Mutating a minibinder against a lipocalin-like protein

The target was a lipocalin-like domain-containing protein from Bacteroidota: MNIKTLLLIGLLVTAFACHTDDDMLSDLEGTYVGIFEREGITSQVELDFDNGTYIGESDTDRFPAICHGTYNIANNSLHFENLCYWTADFDWTLILYNNWTFTLEDNVLILTNSIGDTYTLTKQ

The starting design was a minibinder of 68 residues: ELRYRLRRDGDAFFVFVGDDPDDAQIVFRRGDEFYVLPGRNQEAYLTDPEYRRAVDRAVAEAIRRLQQ

Predicted structure:
Amino acid sequence: MNIKTLLLIGLLVTAFACHTDDDMLSDLEGTYVGIFEREGITSQVELDFDNGTYIGESDTDRFPAICHGTYNIANNSLHFENLCYWTADFDWTLILYNNWTFTLEDNVLILTNSIGDTYTLTKQ
Amino acid sequence: ELRYRLRRDGDAFFVFVGDDPDDAQIVFRRGDEFYVLPGRNQEAYLTDPEYRRAVDRAVAEAIRRLQQ
Repeated sequence: MNIKTLLLIGLLVTAFACHTDDDMLSDLEGTYVGIFEREGITSQVELDFDNGTYIGESDTDRFPAICHGTYNIANNSLHFENLCYWTADFDWTLILYNNWTFTLEDNVLILTNSIGDTYTLTKQ
Repeated sequence: ELRYRLRRDGDAFFVFVGDDPDDAQIVFRRGDEFYVLPGRNQEAYLTDPEYRRAVDRAVAEAIRRLQQ
């Protein structure tokens, strides 16, 4: 038995753990149903994320105002661009746009903006 | 008091508040309704009352001119 032959069997296994924005974007994809809340007032909503685009609706018209647009991860938050036209006659701070901090745990997505509005959504 | 500027382009106005020439609201007429495409600085619109008031005044003036 040749000990030198055993020394030629070298296995270098490096696990490449790749946690990127693409992984979070993929985890985010799907249909979500839940609640929007501003200052204790709530509305039921549905929000679908698919490959950088979102579509959604609310049970209370323009509370919030979702329609559709694009999203990406930026600075540890979700950034939304809203691509719909909106009438001039309502509170535009209700439009889904800008940066929202988010958590996604156990299929629950929570979005929070800088004035304390929240979406609390469960992945279907 | 923040200033605003309006630039007309056909049946639309570009509305600028503050110093960023690339941060414009777009106000336009479609049929009998007036619409707004929000600008890029939506965080200021959300959190800065002086900025919000300037945008609201500028949009109202743009609508008034489109009705003429």

The site comprised target residues N82 to N98, mostly loop with a short helix bearing W92 and T93, and a second segment, N113 to I115. The binder's fourth strand paired with the backbone of target W86 and A88, its third strand covered Y85, and its two helices gathered around W92. Throughout, residues numbered above 80 are the target's, and all others are the binder's. The complexes were modelled, and every effect on binding was estimated from those models rather than measured. Each variant was made from the baseline, the best design up to that point.

The first variant changed Y to V at position 35 and Y to K at position 45. Y35, on the fourth strand, had lain against target Y85, W86 and T87, and Y45, on the first helix, against W92 and T93. Predicted affinity fell sharply. No reliable binding pose emerged, possibly because two broad rings had given way to a short side chain and a charged one.

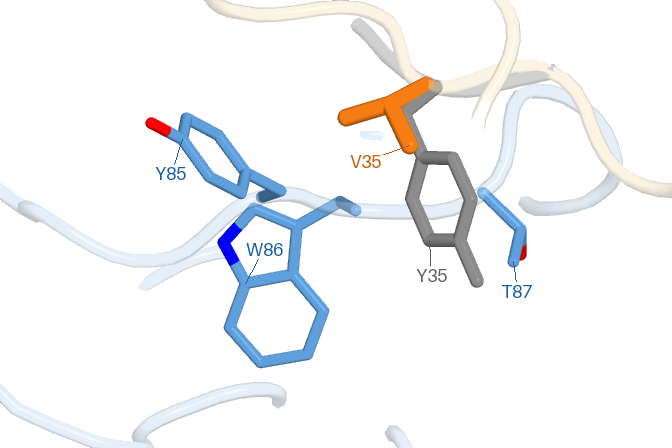
Y to V at position 35, laid onto the earlier pose, with the old side chain gray, the new one orange and target Y85, W86 and T87 blue. Only one of the repeated predictions is pictured each time, with dashes for its possible hydrogen bonds; a bond that most other predictions lack is treated as absent in the text.

The next variant changed F to Y at position 28 and E to D at position 43. F28, on the third strand, had touched target Y85, while E43, on the first helix, had hydrogen-bonded to S114. This was a poorer predicted binder. Its placement was uncertain, so neither the added hydroxyl nor the shorter acid could be singled out.

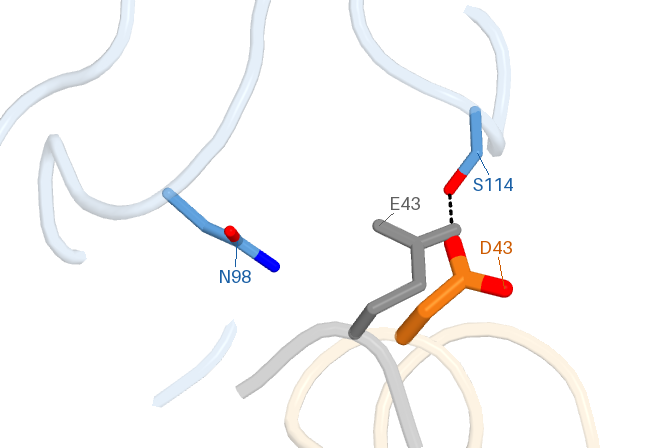
E to D at position 43, with target N98 and S114.

R to P at position 30 came with F to I at position 34. R30 had rested on target Y85, and F34 had shared a backbone hydrogen bond with A88. Predicted affinity fell, and the complex could not be modelled with confidence. Proline lacks an amide hydrogen and may have disturbed the third strand.

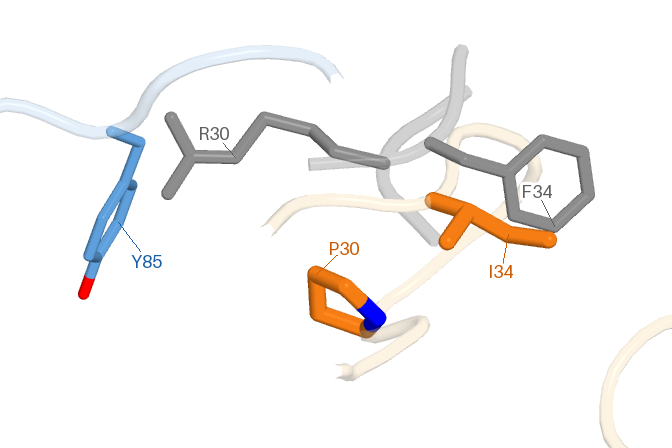
F to I at position 34 and R to P at position 30, with target Y85.

In the second helix, R to A at position 52 accompanied I to V at position 63. R52 had formed a salt bridge with target D91, and I63 had grazed A88. The variant was a much poorer predicted binder. Both side chains became smaller, but without a trustworthy pose the cause remained open, and the starting design stayed the baseline.

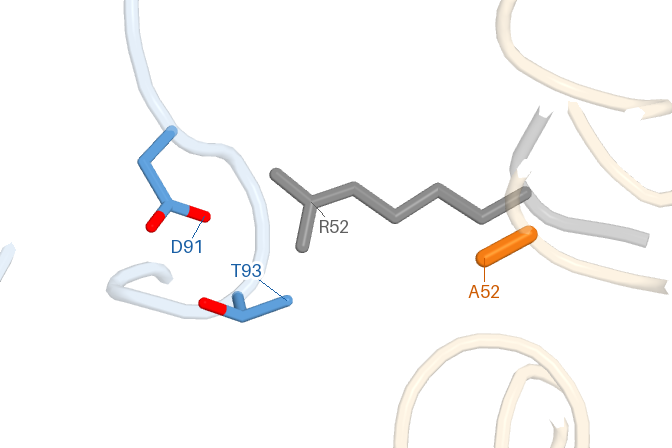
R to A at position 52, with target D91 and T93.

Another variant changed L to K at position 37 and Q to F at position 42. L37, on the fourth strand, had brushed target C84 and Y85. Q42, on the first helix, had lain against Y97 and N98, with a backbone hydrogen bond to the latter. Predicted affinity rose sharply, and this became the baseline. F42 reached W92 as well as Y97 and N98, K37 hydrogen-bonded to the backbone of N82, and the backbone of G39 gained a bond to Y97. A phenyl ring plausibly suited the space between two target aromatics, although the lysine may also have contributed.

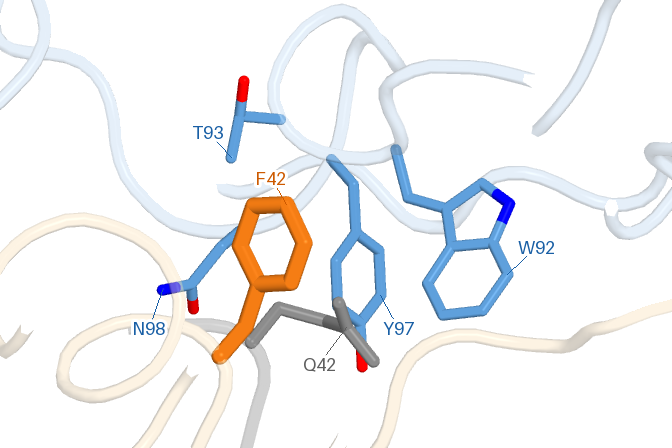
Q to F at position 42, with target W92, T93, Y97 and N98.

R to K at position 40 was then paired with E to Q at position 43. R40, in a loop, had only skimmed target Y97, whereas E43 had bonded to S114. Predicted affinity dropped steeply. K40 still skimmed Y97, and Q43 hydrogen-bonded to both N98 and S114, so the contacts did not explain the loss. The glutamate's charge may have mattered.

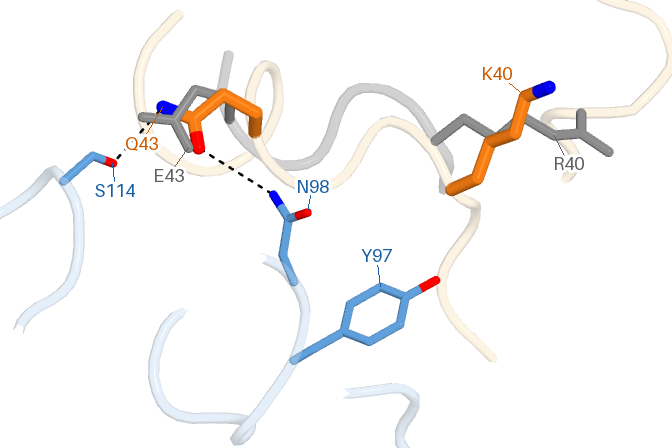
E to Q at position 43 and R to K at position 40, with target Y97, N98 and S114.

Next came G to E at position 18 and Q to M at position 25. G18, in a loop, had made no lasting contact, and Q25, on the third strand, had leaned on target W92. The result was a better predicted binder, and both mutations were carried into the baseline. E18 stayed off the target, while M25 kept the contact with W92, perhaps offering the indole a more suitable nonpolar partner. The gain came despite the loss of F42's contact with N98 and R52's salt bridge with D91, suggesting that neither was essential.

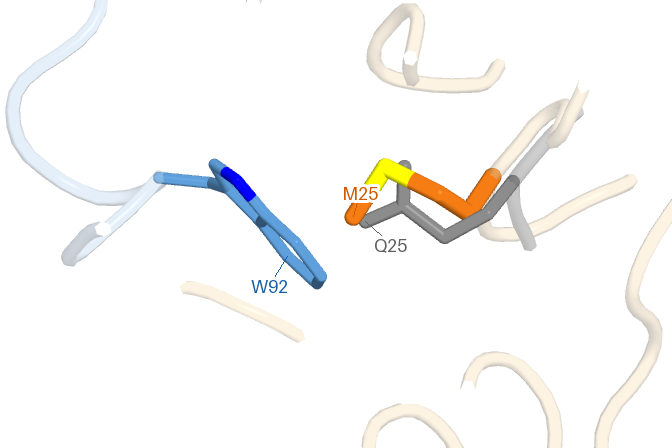
Q to M at position 25, with target W92.

On the fourth strand, F to H at position 34 was combined with Y to L at position 35. F34 had paired with the backbone of target A88, and Y35 had spanned Y85, W86 and T87. Predicted affinity declined. H34 lost the backbone bond, L35 retained only Y85, and V36 lost its packing against A88. Together the mutations appeared to loosen this end of the strand.

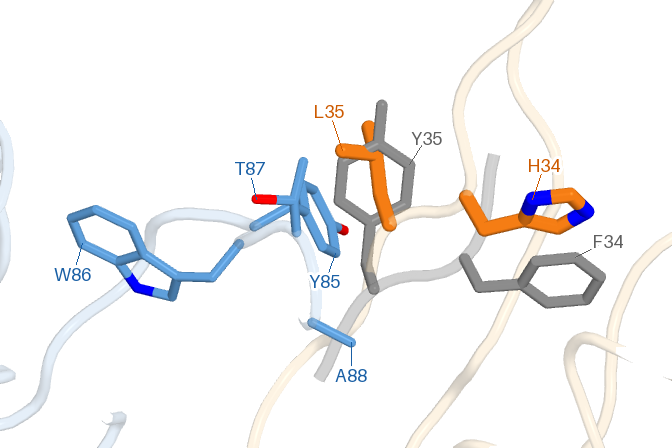
Y to L at position 35 and F to H at position 34, with target Y85, W86, T87 and A88.

A further variant changed A to D at position 12 and E to S at position 43. A12, on the second strand, had no regular target partner, while E43 now bonded to both N98 and S114. This was a far poorer predicted binder. S43 touched N98 without either bond, and F42 lost T93. Serine was probably too short, though D12, still off the interface, could have affected the binder's fold.

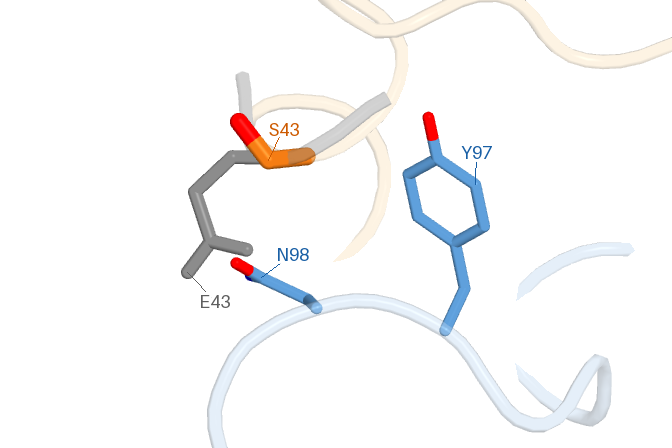
E to S at position 43, with the old binder laid onto the new pose beside target Y97 and N98.

F to A at position 28 was tried with R to K at position 40. F28 had covered target Y85, and R40 had lightly touched Y97. Predicted affinity fell a long way. A28 made no stable contact, and the links from P38 to I95, F42 to T93 and the E43 side chain to N98 disappeared. New backbone bonds from K40 to Y97 and from F42 and E43 to N98 did not compensate. Losing the ring was a plausible cause, but K40 had now appeared in two large declines and could not be cleared.

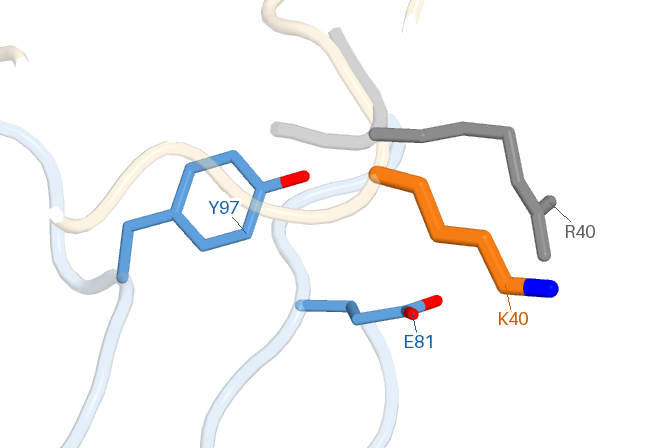
R to K at position 40, with the old binder laid onto the new pose beside target E81 and Y97.

The following variant changed K to M at position 37 and G to V at position 39. In this baseline K37 only brushed target N82 through Y85, and the backbone of G39 bonded to Y97. Predicted affinity went down. M37 settled on Y85 and F42 regained N98, but V39 lost the bond to Y97, P38 lost I95, and E43 lost its bond to N98. The loop may have needed a backbone shape that glycine adopts more readily than valine.

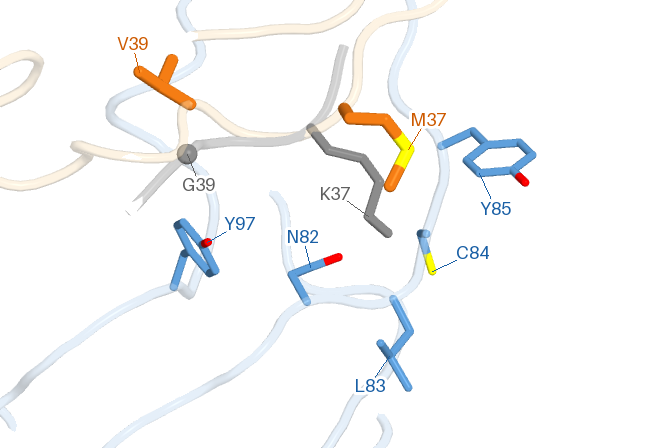
K to M at position 37 and G to V at position 39, with target N82 through Y85 and Y97.

M to Y at position 25 was joined by K to L at position 37. M25 had rested on target W92, and K37 had skirted N82 through Y85. A much poorer predicted binder resulted. L37 met Y85, but Y25 found no steady partner, and P38 and F42 lost I95 and T93, respectively. The rigid ring perhaps could not fit where flexible glutamine and methionine had both reached W92.

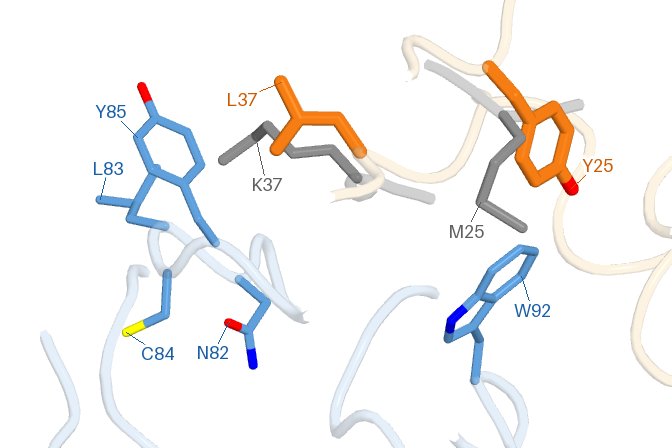
K to L at position 37 and M to Y at position 25, with target N82 through Y85 and W92.

Another pair was P to M at position 38 and L to Q at position 46. P38, on the fourth strand, had sat against target I95 and Y97, and L46, on the first helix, against T93 and I115. Predicted affinity fell heavily. M38 added W92 and Q46 bonded to the backbone of T93, but position 46 lost I115, F42 lost T93, and E43 lost both hydrogen bonds. A polar residue at a nonpolar contact, or the loss of proline's rigidity, may have unsettled the helix.

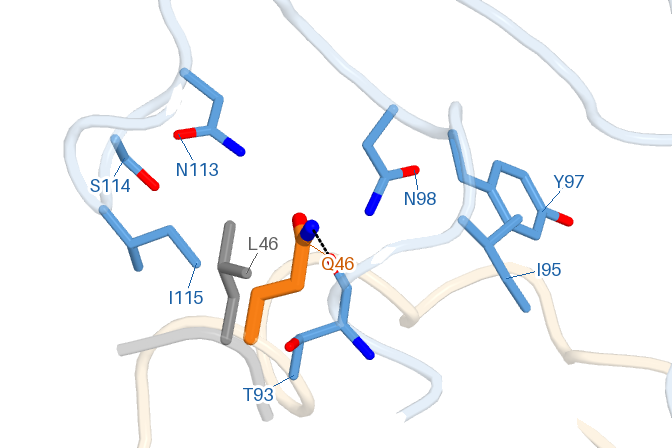
L to Q at position 46, with target residues including T93, S114 and I115.

V to M at position 36 was tested alongside E to Y at position 43. V36 had paired with the backbone of target W86 and nestled among W86, A88 and W92, while E43 had bridged N98 and S114. The variant was a poorer predicted binder. M36 kept the backbone bond but lost A88. Y43 lay against N98 and bonded to it through the backbone, leaving S114. F42 shifted from T93 to I95, which P38 lost, suggesting that the larger residues had rearranged the packing.

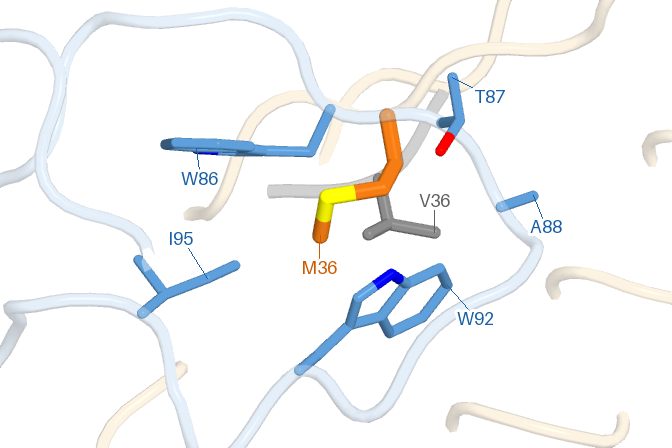
V to M at position 36, with target W86, T87, A88, W92 and I95.

The next mutations were Y to W at position 35 and G to V at position 39. Y35 had covered target Y85, W86 and T87, and G39 had bonded to Y97. Predicted affinity decreased. W35 kept the same partners, and P38 and F42 gained W86 and N98, respectively, but V39 merely grazed W92 and Y97. The loop's hydrogen bond had vanished in both valine variants, making it a reasonable suspect.

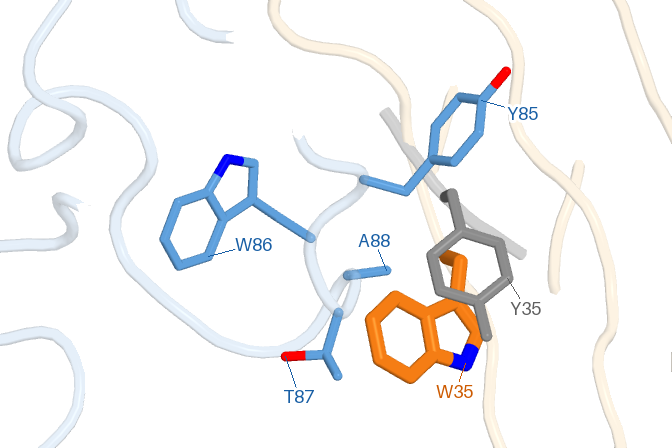
Y to W at position 35, with target Y85, W86, T87 and A88.

F to M at position 34 came with F to I at position 42. F34 had bonded to target A88 through the backbone, and F42 had contacted W92, T93 and Y97. The fall in predicted affinity was large. M34 preserved the bond and R52 regained its salt bridge with D91, but I42 touched only Y97 and N98. Like the original glutamine, it fell short of W92, which supported a role for the phenyl ring without isolating it.

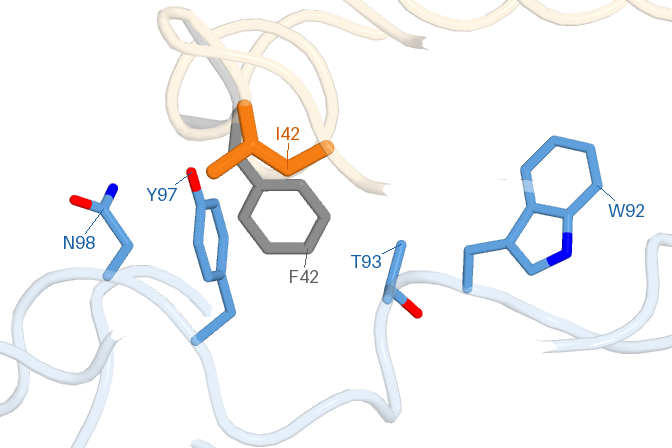
F to I at position 42, with target W92, T93, Y97 and N98.

R to K at position 30 was combined with E to D at position 43. R30 had both touched and hydrogen-bonded to target Y85, and E43 had bonded to N98 and S114. This gave a poorer predicted binder. K30 lay on Y85 without the bond, and D43 reached only S114. Since both charges were conserved, side-chain length and geometry probably mattered.

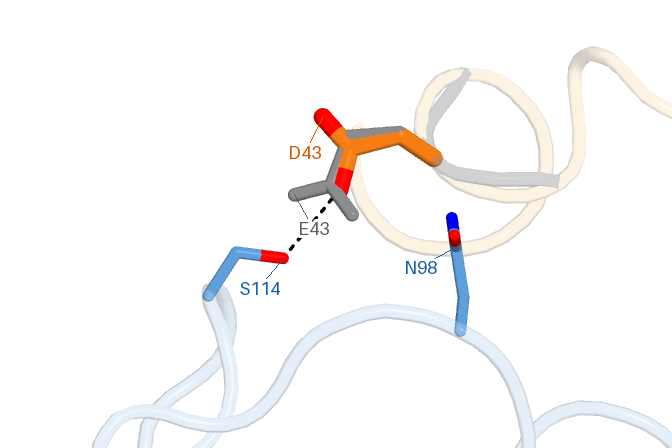
E to D at position 43, with target N98 and S114.

Another variant changed F to L at position 28 and V to M at position 36. F28 had lain on target Y85, and V36 among W86, A88 and W92. Predicted affinity fell. L28 still touched Y85 and K37 gained a bond to the backbone of C84, but M36 exchanged A88 for I95, and F34 lost its backbone bond to A88. Methionine had again given up A88, suggesting that compact valine fitted better.

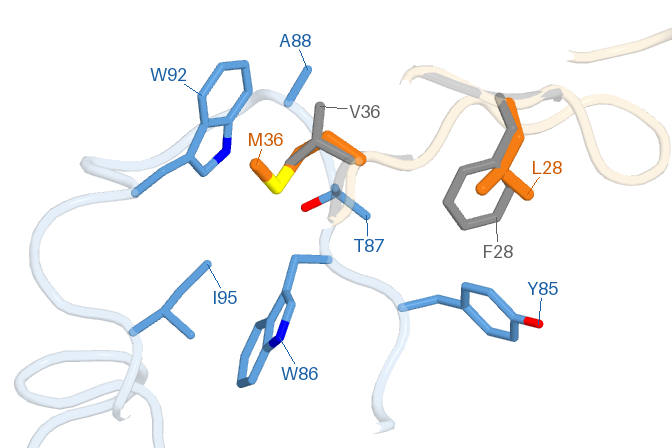
V to M at position 36 and F to L at position 28, with target residues including Y85, A88, W92 and I95.

V to R at position 36 was paired with R to A at position 40. V36 had fitted against target W86, A88 and W92, and R40 had brushed Y97. The variant was a far poorer predicted binder. R36 added hydrogen bonds to the backbone of A88 and F90, and A40 had no lasting contact. M25 lost W92, P38 traded I95 for W92, and G39 lost its bond to Y97. The new bonds probably did not repay the cost of placing a long, charged side chain in nonpolar surroundings.

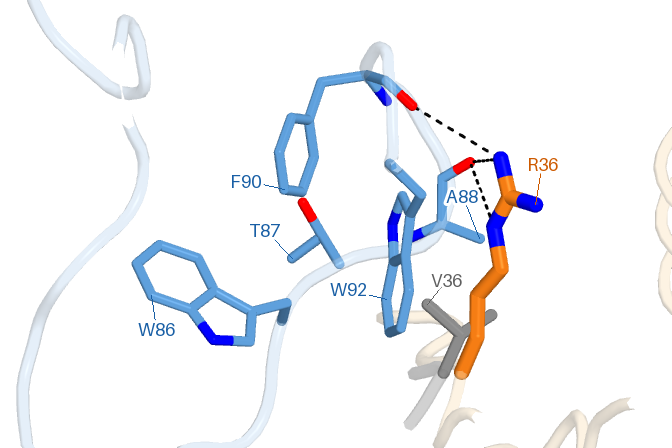
V to R at position 36, with target W86, T87, A88, F90 and W92.

The best design overall carried G to E at position 18, Q to M at position 25, L to K at position 37 and Q to F at position 42. It was a far better predicted binder than the start, and its interface was modelled with confidence.

Its sequence was: ELRYRLRRDGDAFFVFVEDDPDDAMIVFRRGDEFYVKPGRNFEAYLTDPEYRRAVDRAVAEAIRRLQQ

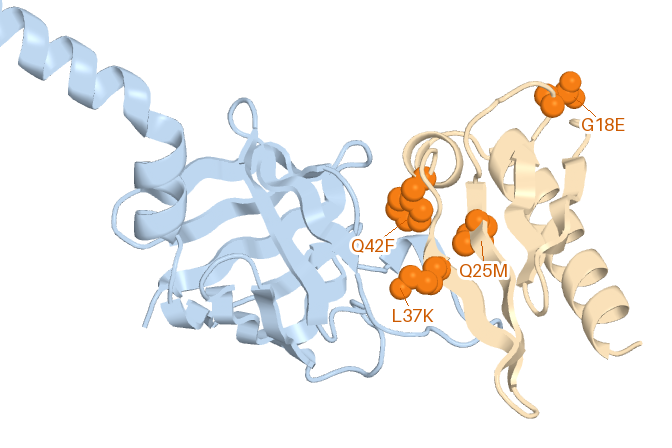
The whole final complex, with the target pale blue, the binder pale orange and the side chains that differ from the start as orange spheres.

Because mutations came in pairs, the preferences at single positions remained inferences. The predictions favored a binder strand paired with target W86 and A88 through V36 and F34, with a compact nonpolar side chain at position 36, and with F28, R30 and Y35 covering target Y85. Around target W92 they favored a nonpolar enclosure of flexible M25, aromatic F42 and Y45, and V59, extended by P38 against I95 and Y97 and by L46 against T93 and I115. Glycine at position 39 suited the backbone bond to Y97, and glutamate at position 43 suited N98 and S114. The predictions disfavored removing the interface rings, putting proline in the third strand, enlarging positions 36 or 39, replacing E43, and introducing polar or charged groups into the nonpolar contacts, even when those groups made new hydrogen bonds.